How can a small protein grip a surface where oily aromatic rings lie among charged side chains that prefer to stay in water? That is the problem at this site on a PIN domain-containing protein from Halobacteria, approached here with an 80-residue minibinder. Every structure and outcome below is a computed prediction, with no binding measured.

Target sequence: MAEFRRAGDERVNVFVVDDVHLFKHFFDDDEVFDRLKQYYNNHQYRFEVPANEFEELREFLEEHGYGLVDVDVTEEFVVVVKKYTDHPDNIFKESVVQRTINGYNCFLMTDQSAVENAVQQGAIRLTQTDLANPF

Starting binder, the initial running best: SRITVLEFLKIVKKYVDVFLEDQEDLVEAVREQVDKAAEEDEEGQKKILKKVLEVLEPVAEKNPGVNIIIKGIEKFLEAQ

Predicted starting complex, target first:
């Protein structure tokens, strides 16, 4: 019997970097946690799913109330911080990937709220710079 | 279908047990708090969840793996 999902219906942004589907999210569903823990990278602190396994996983997560959102315009999620300067307090905990280019540390943030928080604390939006998108 | 505070606390404990297993003092501190929750009403369980957050936040700089858990707790508390 099909049932309507009322709670746990939430969106998770997914970023494709170097052909790997990356996301960072706390899943408050026990079955989802058990299925996903094998994809967690303890060194980069993110979930990493190979392309050939992603669609099956998407179907599973949708059945459990998690909508995976493929981010098309990754540039809109990137903030930069000049090296050797103070950084926003959320820059590591709310970023999925970090890369350094031309004296800047670049951070791919998990969502627009994380971007706005970082910018409020002095980070610069990539789109307001001349830097190429490093992701 | 909506997850209770107690059910959420048990998932938080599971994250800590799996992702932070080599941090014995941290794991034990969280376990102690979560074990108290079964004897509390919902308001007491929310207070326990806030105490778990207080346990995790100070160690975030040296233990980046706690950040996913901290974010989850903050989001859950905002939804209450």
């Amino acid at each position: 019997m099909a049932e309507f999902r009322r709670a746990g219906d939430e969106r998770v942004n997914v970023f494709v970097v170097d052909d790997v589907h990356l996301f960072k999210h706390f899943f408050d569903d026990d079955e989802v946690f058990d299925r996903l823990k094998q994809y967690y990278n303890n060194h980069q602190y993110r979930f990493e799913v190979p392309a050939n396994e992603f669609e099956e996983l998407r179907e599973f997560l949708e059945e459990h109330g998690y909508g995976l959102v493929d981010v098309d315009v990754t540039e809109e999620f990137v903030v930069v911080v000049k090296k050797y300067t103070d950084h926003p307090d959320n820059i590591f905990k709310e970023s999925v990937v970090q890369r350094t280019i031309n004296g800047y540390n670049c951070f791919l943030m998990t969502d627009q709220s994380a971007v706005e928080n970082a910018v409020q604390q002095g980070a610069i939006r990539l789109t307001q710079t001349d830097l190429a998108n490093p992701f | 279908s909506r997850i209770t505070v107690l059910e959420f606390l048990k998932i938080v404990k599971k994250y800590v047990d799996v992702f932070l297993e080599d941090q014995e003092d941290l794991v034990e501190a969280v376990r102690e708090q979560v074990d108290k929750a079964a004897e509390e009403d919902e308001e007491g369980q929310k207070k326990i969840l806030k105490k778990v957050l207080e346990v995790l936040e100070p160690v975030a700089e040296k233990n980046p793996g706690v950040n996913i858990i901290i974010k989850g707790i903050e989001k859950f508390l905002e939804a209450q």

Q: Binder Lys14, in helix 1, forms salt bridges with target Asp30 and Asp34 and rests on Phe33. Does Lys14 to Trp reduce predicted affinity?

A: Yes, greatly, and the mutant has no reliable modelled placement. Tryptophan cannot pair with the two carboxylates, which probably matters more than any extra surface its ring offers.

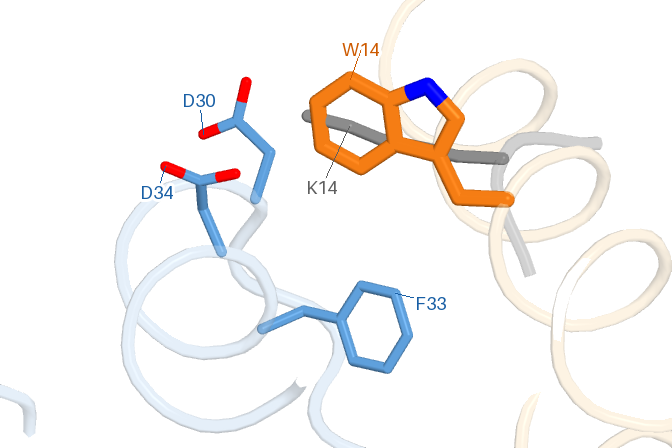
Binder Lys14 to Trp near target Asp30, Phe33 and Asp34, with the old side chain gray, the new one orange and target residues blue. In every panel, a dashed line is a polar contact in that particular model; the description keeps to bonds found in a majority of the models.

Q: Binder Ile3, in a loop, touches target Asp28. Binder Tyr15, in helix 1, lies against target Phe26 and Phe33 and hydrogen-bonds to the Phe27 backbone. Do Ile3 to His and Tyr15 to Leu make the binder stickier in the prediction?

A: No, it is predicted to be far less sticky, and its position becomes uncertain. Losing tyrosine's ring and hydroxyl is a plausible cause, though His3 may contribute.

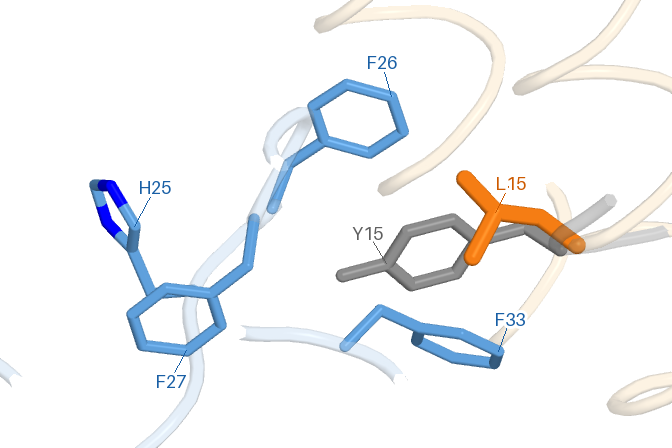
Binder Tyr15 to Leu beside target Phe26, Phe27 and Phe33.

Q: Binder Ile68, in helix 4, contacts target His25 and Phe26, sharing the latter with binder Tyr15. Would Tyr15 to Arg with Ile68 to Phe be worth keeping?

A: No, predicted binding declines. Arg15 preserves tyrosine's contacts and adds a salt bridge to target Asp30, while Phe68 also reaches target Tyr40. However, the binder shifts, pairing its Arg2 with target Glu3 but losing packing on target Asp28 and Asp29. The new side chains may fit only at their neighbors' expense.

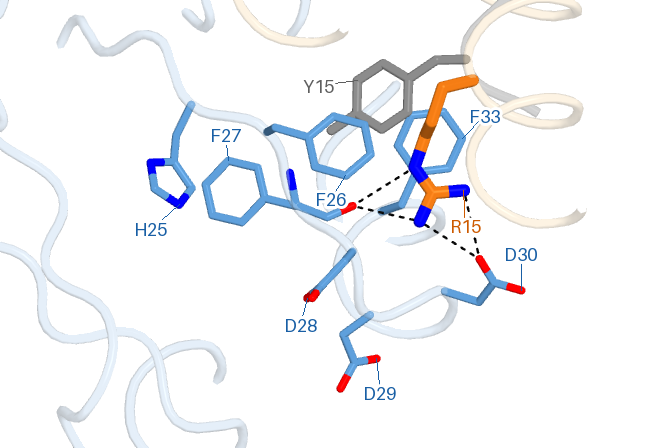
Binder Tyr15 to Arg beside target Phe26, Phe27, Asp30 and Phe33.

Q: In helix 4, binder Gly65 grazes target Tyr40 and Tyr45, and binder Gly72 grazes target Phe26. Does a mutant with Gly65 to Met and Gly72 to Ile lose or gain predicted affinity?

A: It loses a great deal, and no dependable complex is predicted. One or both glycines may allow a close approach that larger side chains obstruct.

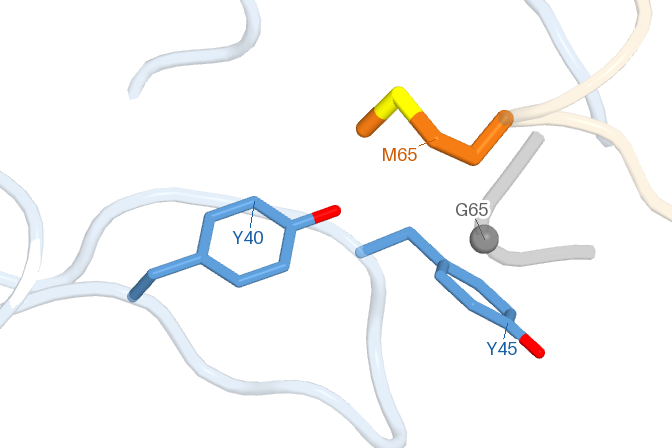
Binder Gly65 to Met near target Tyr40 and Tyr45.

Q: Binder Val12, in helix 1, brushes target Phe26, while binder Lys71, in helix 4, forms a salt bridge with target Glu94. How do Val12 to Asn and Lys71 to Arg affect modelled binding strength?

A: It falls sharply, leaving the modelled arrangement unresolved. Arginine keeps the charge, so its different shape or the polar asparagine in place of an oily valine could be responsible.

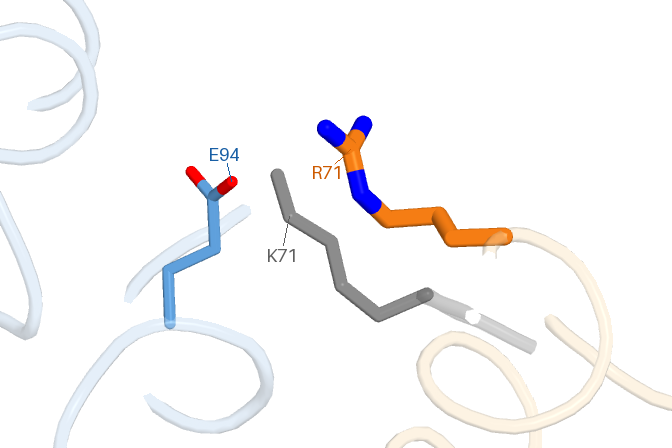
Binder Lys71 to Arg near target Glu94.

Q: Binder Asn67, in helix 4, leans on target Lys93. Is the Asn67 to Glu mutant predicted to bind worse than the running best?

A: No, they are comparable. Glu67 adds a salt bridge to target Lys93, and binder Asn63 and Pro64 gain contacts nearby. The cost of taking water from the charges may cancel the benefit. The starting design remains the running best.

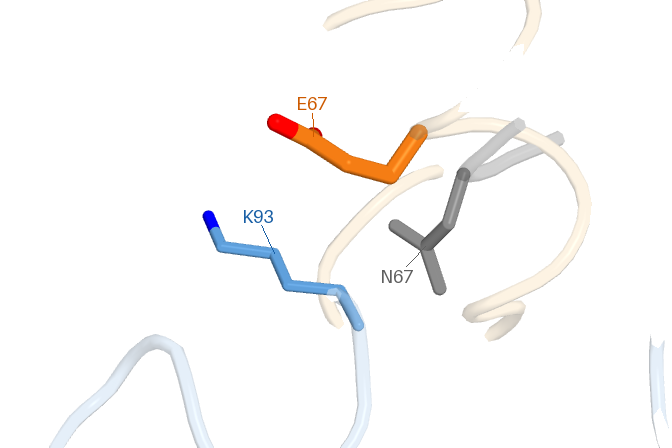
Binder Asn67 to Glu beside target Lys93.

Q: Binder Lys14 pairs with target Asp30 and Asp34, whereas binder Asp17, on the same helix, has no lasting target contact. Do Lys14 to Arg and Asp17 to Glu reduce computed affinity?

A: Yes, they do. Arg14 retains both salt bridges but lies close to the positive target Lys37. Repulsion is a reasonable explanation, although an effect of Glu17 cannot be excluded.

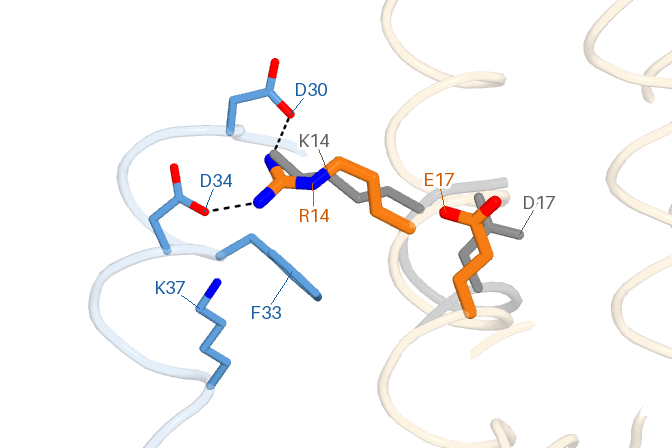
Binder Lys14 to Arg and Asp17 to Glu with target Asp30, Asp34 and Lys37.

Q: Binder Lys14 and Tyr15 both rest on target Phe33 alongside their polar contacts. Do Lys14 to Arg and Tyr15 to Asn make the modelled binder stickier?

A: No, it is predicted to be less sticky. Asn15 still touches both target phenylalanines but lacks the hydrogen bond to target Phe27, and Arg14 again approaches target Lys37. The binder also shifts. Either replacement could account for the decline.

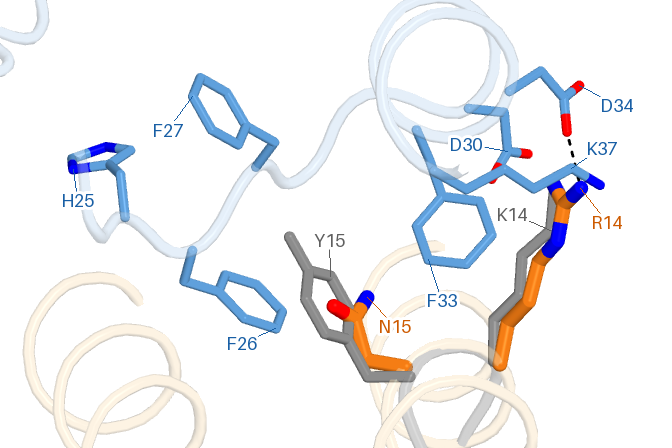
Binder Lys14 to Arg and Tyr15 to Asn with target Phe26, Phe27, Phe33 and Lys37.

Q: Binder Ile3 sits against target Asp28. Would Ile3 to Phe be worth adopting?

A: No, predicted binding weakens. Phe3 keeps that contact, but binder Ile11 loses target Asp29. A bulky ring may be awkward beside this acidic loop.

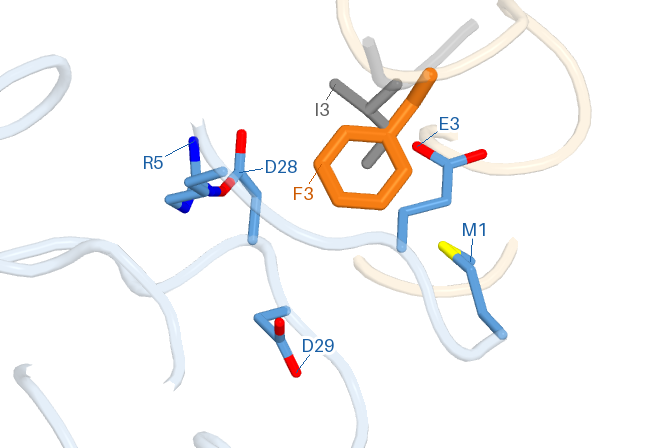
Binder Ile3 to Phe near target Arg5, Asp28 and Asp29.

Q: Binder Asn67 touches target Lys93, and binder Lys71 pairs with target Glu94. With Asn67 to Thr and Lys71 to Glu, is predicted affinity lost or gained?

A: The mutant loses predicted affinity. Thr67 maintains its contact, but Glu71 puts a negative charge beside target Glu94. Turning attraction into repulsion seems the likelier cause, though the replacements were not separated.

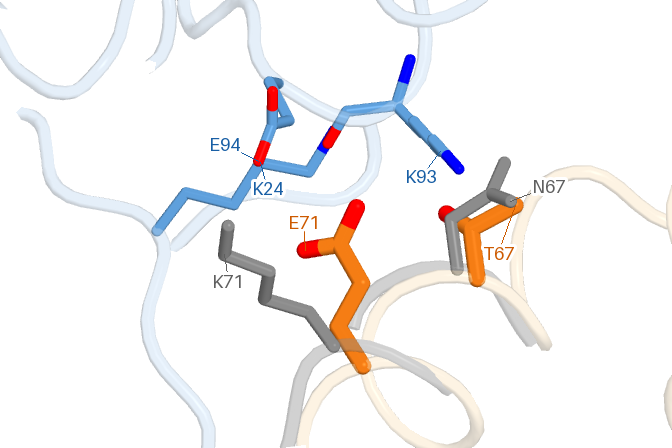
Binder Lys71 to Glu and Asn67 to Thr with target Lys24, Lys93 and Glu94.

Q: What does Ile3 to Ala, shortening the binder side chain that meets target Asp28, do to computed binding strength?

A: It is essentially unaffected. Ala3 only skims target Asp28, suggesting that this contact contributes little. The starting design stays in place.

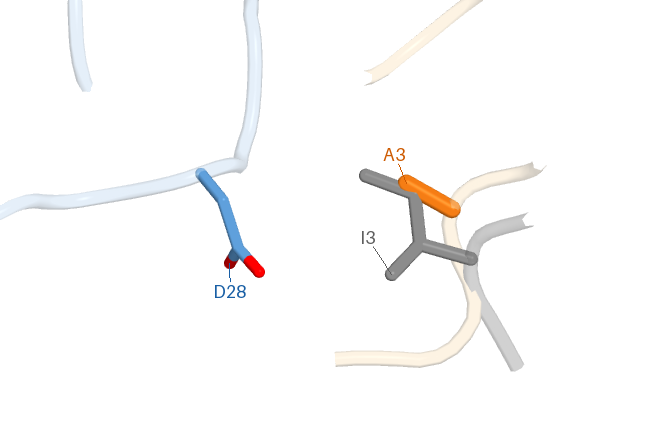
Binder Ile3 to Ala near target Asp28.

Q: Binder Ile11, in helix 1, lies against target Phe26, Asp28 and Asp29. Is the Ile11 to Leu mutant expected to bind worse than the running best?

A: No, it is predicted to bind far better and becomes the running best. Leu11 touches target Phe26, Asp28 and now Phe33. Leucine branches farther from the backbone, which probably helps it span both rings. Binder Val18 and Pro64 gain target Lys37 and Phe92, respectively, and binder Glu21 hydrogen-bonds to target Asn42, while binder Ile3 and Ile69 lose packing.

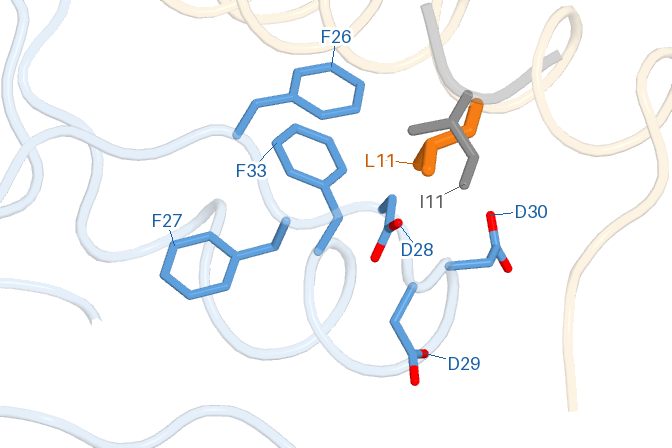
Binder Ile11 to Leu among target Phe26, Asp28, Asp29 and Phe33.

Q: Binder Lys36, in helix 2, makes no persistent target contact, while binder Asn67 meets target Lys93. Do Lys36 to Glu and Asn67 to Asp reduce predicted affinity?

A: No, they raise it, and both join Leu11 in the running best. Asp67 still touches target Lys93, without a salt bridge, and sits near the like-charged target Glu94. These contacts do not explain the gain.

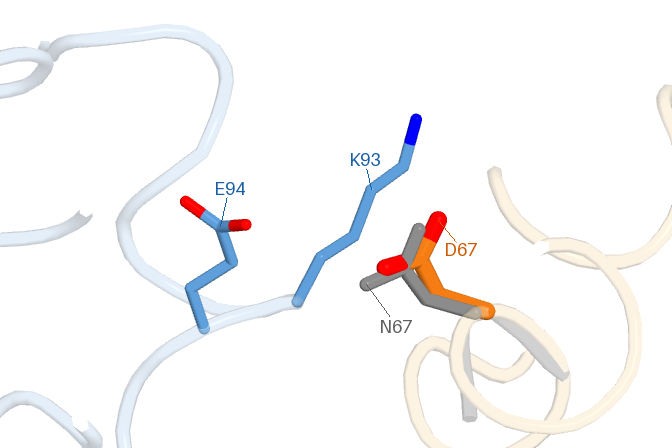
Binder Asn67 to Asp beside target Lys93 and Glu94.

Q: Binder Ile3 now just brushes target Asp28, and binder Val66, in helix 4, has no regular target partner. Do Ile3 to Leu and Val66 to Ala make the binder stickier in the model?

A: Yes, it is predicted to be stickier, and both are carried forward. Leu3 remains marginal, but binder Ser1 gains a hydrogen bond to target Asp28 and binder Phe8 settles against it, while binder Val18 leaves target Tyr40. The binder's N-terminus may seat better, through either replacement.

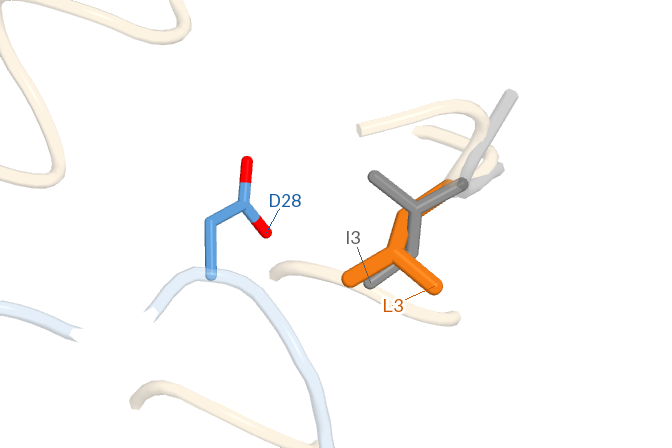
Binder Ile3 to Leu near target Asp28.

Q: Binder Phe19, in helix 1, now nestles against target Phe33, Tyr40 and Phe47, and binder Lys71 still pairs with target Glu94. Would Phe19 to Trp with Lys71 to His be worth keeping?

A: No, predicted binding declines steeply. Trp19 loses target Phe33, His71 has no stable target contact, and binder Ser1 gives up its hydrogen bond. Poorer aromatic fit and the missing salt bridge may both contribute.

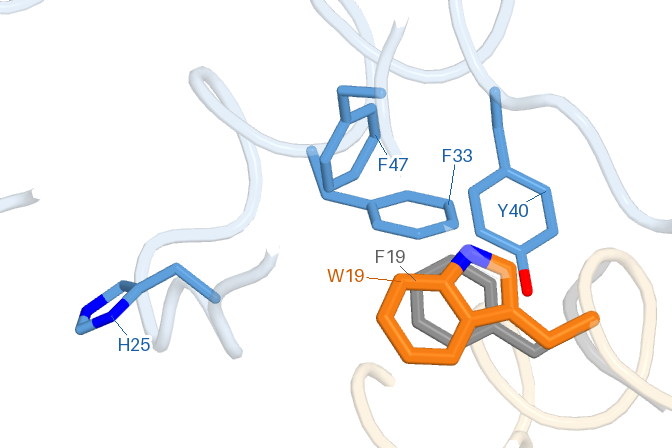
Binder Phe19 to Trp among target Phe33, Tyr40 and Phe47.

Q: Binder Leu11 now touches target Phe26, Asp28, Asp29 and Phe33, and binder Ile68 covers target Lys24, His25 and Phe26. Does a mutant with Leu11 to Asn and Ile68 to Trp lose or gain computed affinity?

A: It loses heavily, with no trustworthy placement predicted. Asparagine probably covers the target's rings poorly, and tryptophan may be too large, but their effects cannot be told apart.

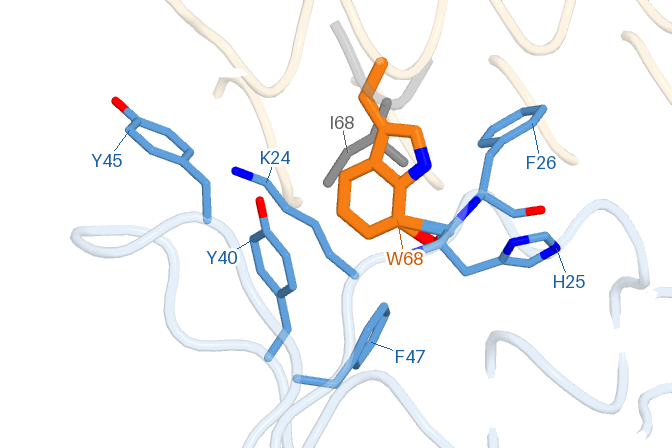
Binder Ile68 to Trp near target Lys24, His25, Phe26 and Tyr40.

The overall best design carries Ile3 to Leu, Ile11 to Leu, Lys36 to Glu, Val66 to Ala and Asn67 to Asp. Its interface is modelled with confidence, and it is predicted to bind far better than the start.

Final sequence: SRLTVLEFLKLVKKYVDVFLEDQEDLVEAVREQVDEAAEEDEEGQKKILKKVLEVLEPVAEKNPGADIIIKGIEKFLEAQ

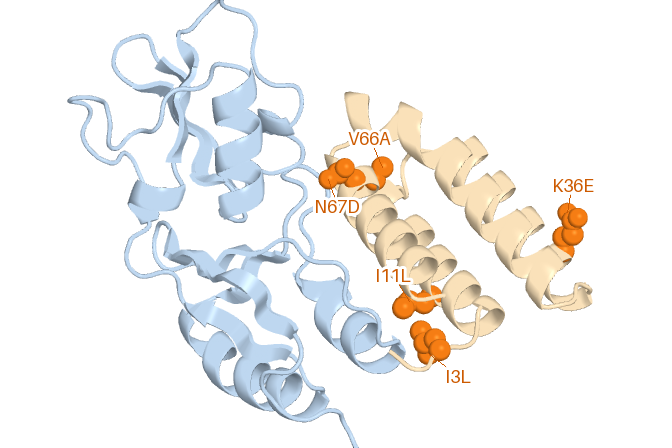
The final complex, with the target pale blue, the binder pale orange and side chains that differ from the start as orange spheres.

The predictions favor a binder that covers target Phe26 and Phe33 with closely fitted hydrophobic side chains. Leucine at binder position 11 has the clearest support. Around it, the favored design keeps Tyr15, with its hydrogen bond to the target backbone, along with Phe19, Ile68 and glycines at 65 and 72, although these were changed only in pairs.

At the edges, the predictions favor binder Lys14 facing target Asp30 and Asp34, and binder Lys71 facing target Glu94. Binder position 67 accepts an acidic side chain, and position 3 a small or aliphatic one. The changes to avoid appear to be added bulk at close contacts, polar replacements against the aromatic patch, and exchanging either of these lysines, even for arginine.